The target, a DUF3293 domain-containing protein from Corallincola: MSDWDLYKQTCFLMAQPLAPELSFAVITAHNPQGDKVSDTYNRLLDYRLQQDIVRLNVPYRELWGSAPDLSHREKSWAVLADKSIMLTLARAYQQNAIYWVDANQLYLTPCLLKDQSEEHIGTFSQRVIVSA

The starting design, a nanobody (VHH) of 121 residues: QVQLVESGGGLVQAGGSLRLSCAASGFTFRIDVEHWYRQAPGKEREWVAAIFVRSGYTHYADSVKGRFTISRDNAKNTVYLQMNSLKPEDTAVYYCNVVRVPSQTELDRYWGQGTQVTVSA

In silico complex, binder last:
């Protein structure tokens, strides 16, 4: 199973739902190029990413990306910024892809995976678990 | 206390079908996700399928995709696994797993006792 096929399966854990009309990216700093690194290093990368997001001066929320079996979770950010800005940021963090949400439609958007094209993969809200 | 009762297992020939049920009772909290897992003798427990209770979203392991269907009757708090085109490799104890998500980083999992499925050649 390719990294692309795995990314298409992602689900999201959130503390609060987002309004369905919004457009935003979901981005992580974890595991650059898809290569697993230590938890300590991932926390450092996440801290740096959060600081870069703050400098964009846009609304953002934390969330967690997860496999459908909920076996592991990656800290991520929903960021209300232009897609091109978010792709530039994702390249700086060596991410293979980001998620793009446009009015509740979920896309997988390649970043370092140059031989892939953006793919509509479903409805964002269907893949969301809102925590109690 | 939460009780999970699986049923519908049994012996079936390859190519046959079975429908598993998992009835949940006695819970006082919102169920967020339900899974089926299976475990063959001498092997690690394997995730099979998920259904998100609120949205109805489903997902399947590659080994069962197109053959198995997870569904839920919300009124009965019962989840089903329809298993078609069964293969000897599907022989396992099948477990229902209920998940509560109290926070973004916390999962509470509850397990049934399992039901045996045996697929003969």
């Amino acid at each position: 199973m390719s990294d692309w096929d795995l990314y298409k399966q992602t689900c999201f854990l959130m503390a609060q739902p987002l309004a369905p009309e919004l457009s935003f990216a979901v981005i992580t700093a974890h595991n650059p190029q898809g290569d697993k690194v230590s938890d300590t290093y991932n926390r450092l990368l996440d801290y740096r990413l959060q600081q870069d997001i703050v400098r964009l001066n846009v609304p953002y929320r934390e969330l967690w990306g997860s496999a459908p079996d909920l076996s592991h979770r990656e800290k991520s950010w929903a960021v209300l910024a232009d897609k091109s800005i978010m792709l530039t940021l994702a390249r700086a963090y060596q991410q293979n892809a980001i998620y793009w949400v446009d009015a509740n439609q979920l896309y997988l958007t390649p970043c370092l995976l140059k031989d892939q094209s953006e793919e509509h993969i479903g409805t964002f809200s269907q893949r969301v678990i809102v925590s109690a | 206390q939460v009780q999970l009762v699986e049923s519908g297992g049994g012996l079936v020939q390859a190519g046959g079908s079975l429908r598993l049920s998992c009835a949940a009772s006695g819970f006082t909290f919102r169920i967020d996700v339900e899974h089926w897992y299976r475990q063959a003798p001498g092997k690690e427990r394997e995730w099979v399928a998920a259904i998100f209770v609120r949205s109805g979203y489903t997902h399947y392991a590659d080994s069962v995709k197109g053959r198995f269907t997870i569904s839920r009757d919300n009124a009965k708090n019962t989840v089903y696994l329809q298993m078609n085109s069964l293969k000897p490799e599907d022989t396992a104890v099948y477990y229902c797993n209920v998940v509560r998500v109290p926070s973004q980083t916390e999962l509470d999992r509850y397990w049934g006792q399992g039901t045996q499925v045996t697929v003969s050649a």

The site on the target took in Gln9 to Ala15, the strand around Trp64, a loop running through Pro68, Asp69 and Leu70, nearby Arg73, and the tail from Gln126 to Ala132. The nanobody met it with all three binding loops, CDR1, CDR2 and CDR3, plus its framework residue Trp47. Residues are numbered sequentially along each chain, not by an antibody scheme. Every structure and outcome here was computed, and none was measured. Each trial made an edit to the running best, initially the starting design, and was compared with it.

The first trial, Val99Phe in CDR3, was predicted to be severely deleterious. The valine had only grazed the target's Leu70, and with phenylalanine there was no reliable model of the complex. The ring may have been too bulky, but without a pose the cause could not be traced. The starting design was kept.

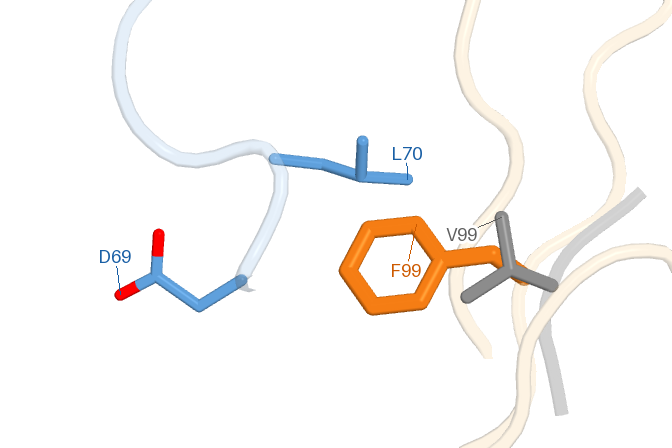
Val99Phe beside the target's Asp69 and Leu70, with the old side chain in gray, the new one in orange and target residues in blue. In every panel, a dashed line is a polar contact in that particular model; the discussion ignores those that don't recur across predictions.

Ser103Tyr, also in CDR3, ranked far lower and was discarded. Where serine had brushed the target's Ser131, tyrosine packed against Ala15, Trp64 and Ser131 and hydrogen-bonded to Glu62. The binder's Val101 also reached the target's Leu13. However, the binder's Gln104 lost its hydrogen bond to the Leu13 backbone and its packing against Met14 and Ala15. The large ring probably made its contacts by displacing its neighbour, so an edit has to be judged across the whole loop.

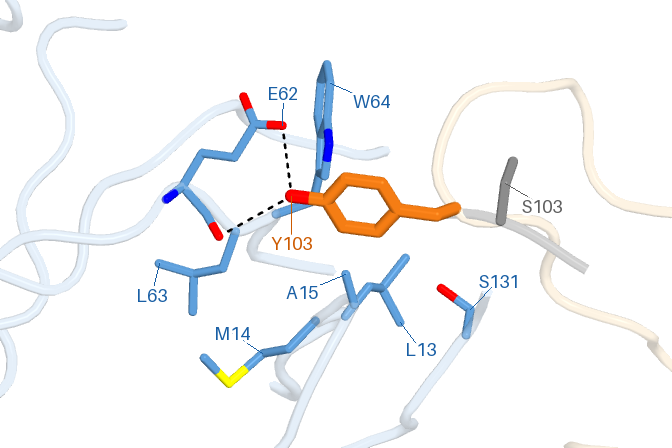
Ser103Tyr with the target's Leu13, Met14, Ala15, Glu62, Trp64 and Ser131.

Val33Thr in CDR1 was predicted to be beneficial and became the running best. Valine had lain against the target's Leu70 and Ile129, whereas threonine kept only Ile129. Elsewhere, the binder's Arg54 gained a hydrogen bond to the target's Ser125 backbone. Threonine has nearly the shape of valine, with a hydroxyl in place of one methyl, so it may have let the loops settle a little differently. Its own contacts did not explain the gain.

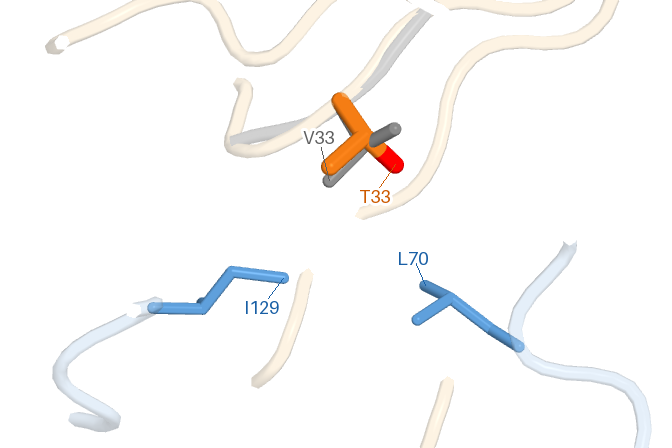
Val33Thr next to the target's Leu70 and Ile129.

Leu107Ala in CDR3 was inferior by the score and was dropped. Leucine had rested on the target's Leu70 and Arg73, but alanine scarcely reached Arg73. The binder's Gln104 and Glu106 found new contacts, including backbone hydrogen bonds to the target's Ser131 and Arg73 respectively, while Gln104 lost its bond to Leu13 and the binder's Arg54 lost those to Ser125 and Val128. A methyl group was probably too short to cover the greasy Leu70 side chain.

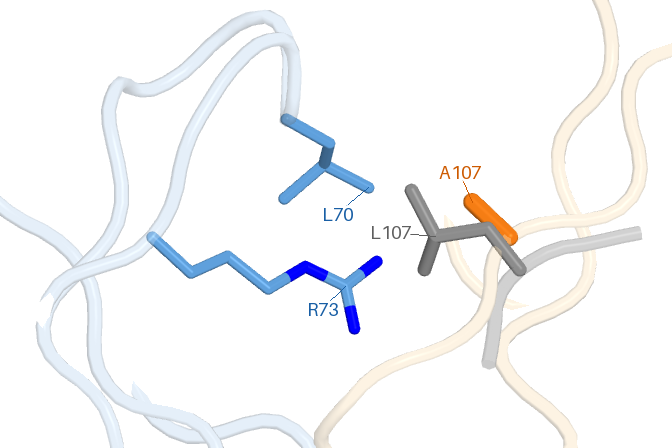
Leu107Ala with the target's Leu70 and Arg73.

In CDR2, Phe52Thr was predicted to be harmful and was not kept. The ring had packed against the target's Cys11, Arg127 and Ile129, while threonine made only glancing contact with Val128 and Ile129. The binder's Asp32 also left the target's Ile129, and its Gln104 left Ala15. A small, partly polar side chain seemed unable to fill this largely nonpolar spot.

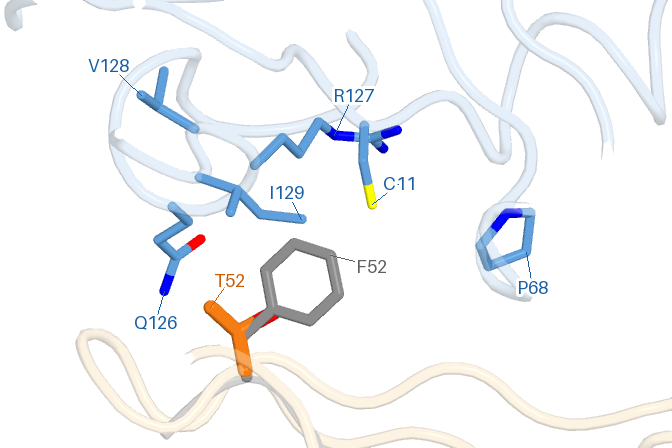
Phe52Thr among the target's Cys11, Arg127, Val128 and Ile129.

Phe52Ile ranked higher and joined Thr33 in the running best. Isoleucine gave up the target's Cys11 but still packed against Arg127 and Ile129. The binder's Arg54 came to lie on the target's Val130, although Asp32 again left Ile129. Isoleucine branches like threonine but is longer and entirely hydrocarbon. The two trials suggested that this position needed enough nonpolar bulk to reach Arg127 and Ile129, and that a compact aliphatic group fitted better than a ring.

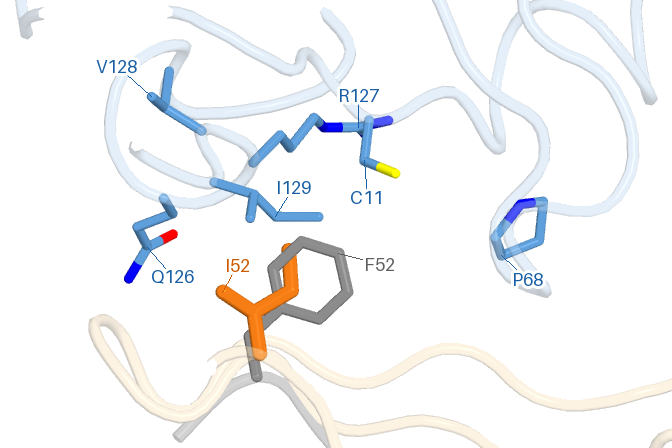
Phe52Ile among the target's Cys11, Arg127, Val128 and Ile129.

Glu106Asp in CDR3 was predicted to be neutral, leaving the running best unchanged. Both acids made only marginal contact with the target's Arg73. Shortening the side chain kept its charge and apparently disturbed little.

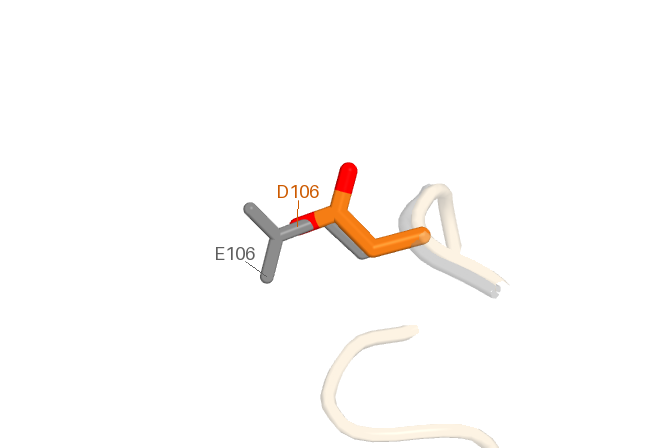
Glu106Asp, with no target residue close enough to be drawn.

Leu107Trp ranked lower and was set aside. Tryptophan retained the packing against the target's Leu70 and Arg73 and added Leu13, so lost contacts could not account for the result. The rigid indole may have fitted awkwardly. With alanine also inferior, the position appeared to prefer a medium-sized hydrophobic side chain.

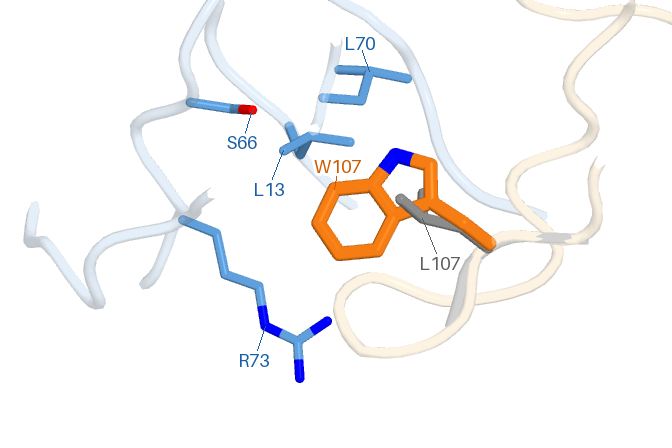
Leu107Trp with the target's Leu13, Leu70 and Arg73.

Ser55Phe in CDR2 was predicted to be highly damaging and was rejected. Serine had both touched the target's Gln126 and hydrogen-bonded to its backbone. Phenylalanine packed against Ser125 and Gln126 but lost that bond, and the binder's Arg54 came away from the target's Val130. Covering a polar backbone group with a ring that cannot replace its hydrogen-bond partner is a likely cost, and the extra bulk may also have shifted the loop.

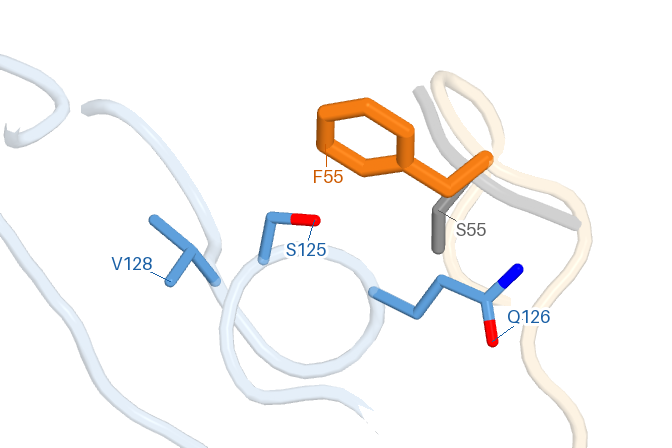
Ser55Phe beside the target's Ser125, Gln126 and Val128.

Next door, Arg54Ser ranked about level with the running best and was not adopted. Arginine had packed against the target's Val130, whereas serine only skimmed Val128, and the binder's Asp32 regained the target's Ile129. Although Arg54 had picked up contacts in both improving trials, its side chain now looked dispensable, which cautioned against crediting it with those gains.

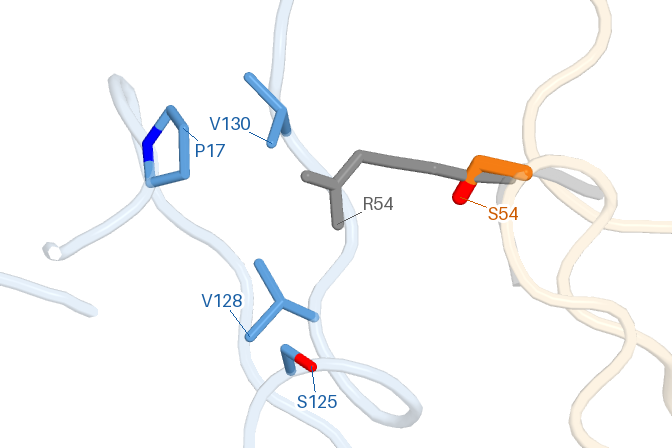
Arg54Ser near the target's Ser125, Val128 and Val130.

His35Ala in CDR1 was predicted to be deleterious, so histidine stayed. Its ring had packed against the target's Asp69, and alanine made no consistent contact with the target. The return of the binder's Asp32 to Ile129 did not make up for this. The polar imidazole was plausibly a good neighbour for an acidic residue, and removing it may have left a gap.

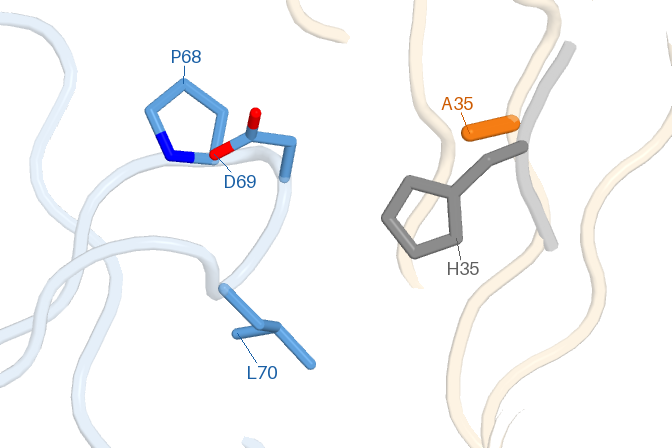
His35Ala facing the target's Pro68, Asp69 and Leu70.

Arg30Lys, also in CDR1, was predicted to be tolerated but brought no gain and was not carried forward. Lysine preserved the hydrogen bond to the target's Val130 backbone, and the binder's Asp32 again touched Ile129. Either long, positively charged donor seemed able to serve here.

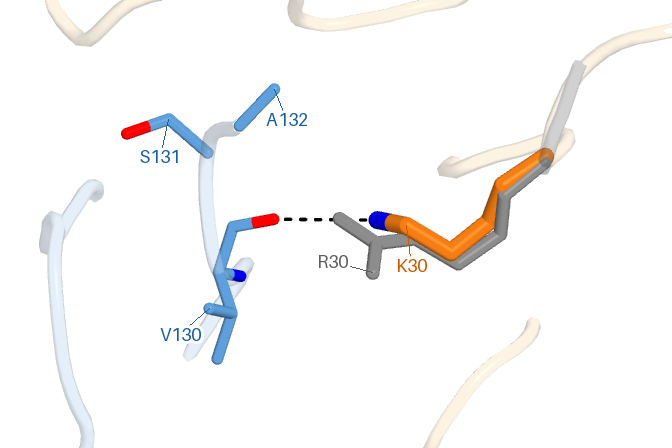
Arg30Lys beside the target's Val130, Ser131 and Ala132.

For Val101Leu in CDR3 the ranking was essentially unchanged, and valine was retained. Both residues packed against the target's Ile129 and Ser131 and formed a backbone-to-backbone hydrogen bond with Ala132. Such a bond does not involve the side chain, and the extra carbon found no new partner.

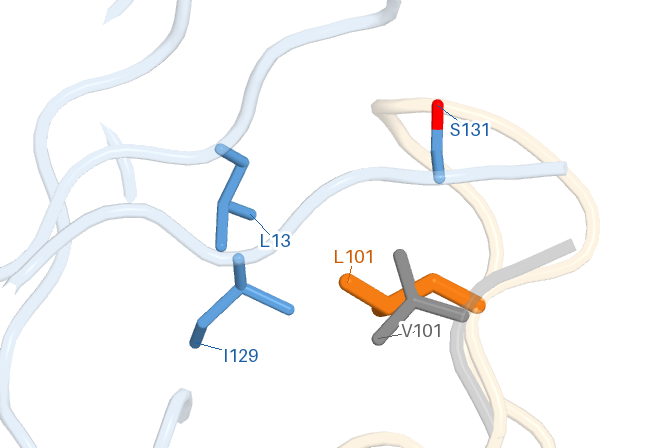
Val101Leu with the target's Leu13, Ile129 and Ser131.

Tyr57Phe in CDR2 was predicted to be harmless, though not an improvement, and the running best stood. Removing the hydroxyl cost a hydrogen bond to the target's Arg127, but the ring still lay against Gln126 and Arg127. That packing probably mattered more than the bond, for which water could compete.

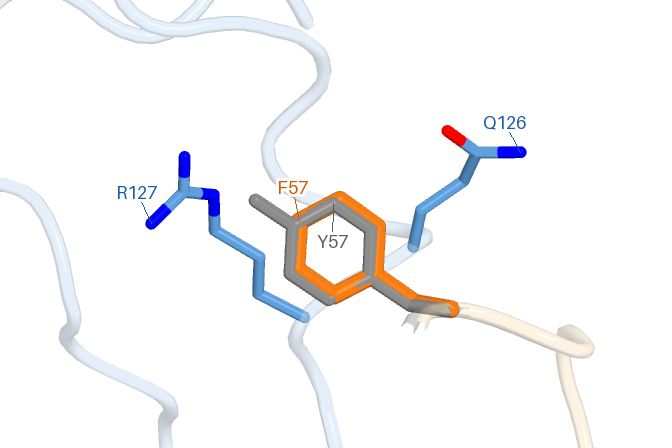
Tyr57Phe against the target's Gln126 and Arg127.

Arg109His in CDR3 came out about even and was not taken up. Arginine had hydrogen-bonded to the target's Asp69 backbone, while histidine had no lasting contact with the target. That bond was evidently not essential in the model.

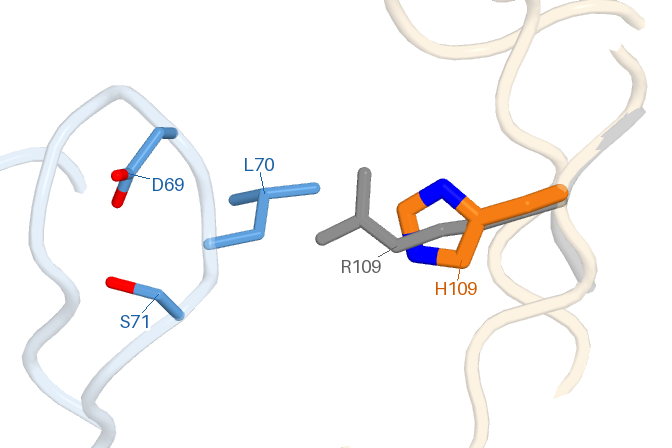
Arg109His near the target's Asp69, Leu70 and Ser71.

At the same position, Arg109Phe was inferior by the score and was discarded. It too lost the bond to the target's Asp69 and formed no stable replacement. Since histidine had lost that bond without penalty, the contacts did not explain the difference. One possibility is that a polar side chain suited this spot, while phenylalanine left a nonpolar ring with nothing on the target to cover it.

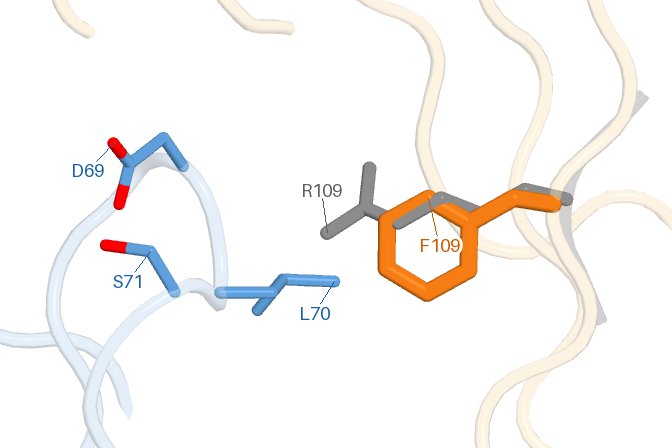
Arg109Phe near the target's Asp69, Leu70 and Ser71.

Gln104Ala in CDR3 was predicted to be neutral, and glutamine remained. Glutamine had hydrogen-bonded to the backbone of the target's Leu13 and Glu62 and packed against Met14 and Trp64. Alanine instead packed against Leu13 and Trp64 and made a backbone hydrogen bond to Arg73. The loop seemed to have found an equally good arrangement. This also suggested that the earlier Ser103Tyr penalty involved more than the loss of Gln104's contacts.

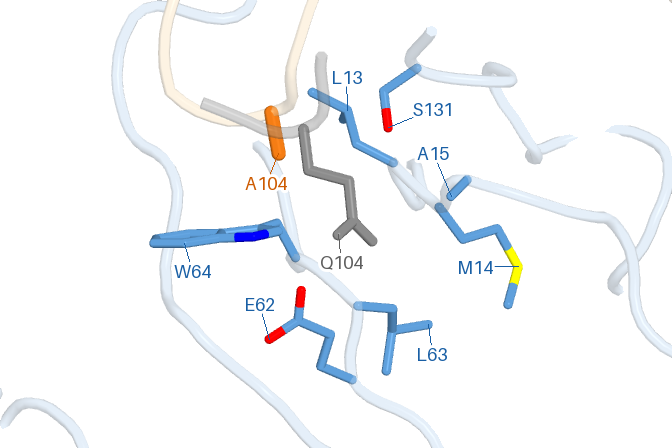
Gln104Ala with the target's Leu13, Met14, Glu62 and Trp64.

The overall best design was Val33Thr + Phe52Ile, which ranked far higher than the starting design and had a confidently predicted interface.

Its sequence: QVQLVESGGGLVQAGGSLRLSCAASGFTFRIDTEHWYRQAPGKEREWVAAIIVRSGYTHYADSVKGRFTISRDNAKNTVYLQMNSLKPEDTAVYYCNVVRVPSQTELDRYWGQGTQVTVSA

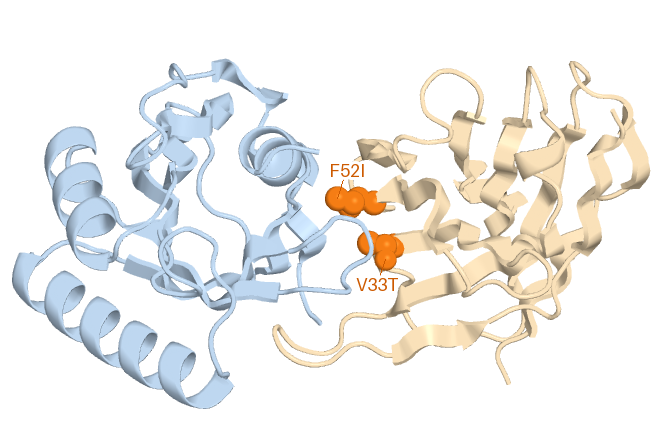
The whole final complex, with the target in pale blue, the binder in pale orange and the side chains that differ from the start as orange spheres.

For this target, the predictions favored well-sized side chains over additional contacts. Along the target's tail, they favored a compact hydrophobic residue at binder position 52, with isoleucine ahead of phenylalanine and threonine behind both, and threonine over valine at 33, both positions packing on Ile129. They also favored serine at 55, where it could hydrogen-bond to the Gln126 backbone. Either tested ring served at 57, either basic residue at 30, and valine or leucine at 101.

Around the target's Asp69 and Leu70, the predictions favored histidine at binder position 35, leucine at 107 and the modest valine at 99, with arginine or histidine at 109. The binder's Trp47, His59 and Thr105 also contacted the target but were never varied. Positions 54, 104 and 106 accepted the smaller residues tried there.

The changes to avoid, by these predictions, were above all large aromatic rings in place of the small residues at 55, 99 and 103. Tryptophan at 107 and phenylalanine at 109 were also disfavored, as was cutting back the side chains at 35, 52 or 107 until they no longer packed against the target.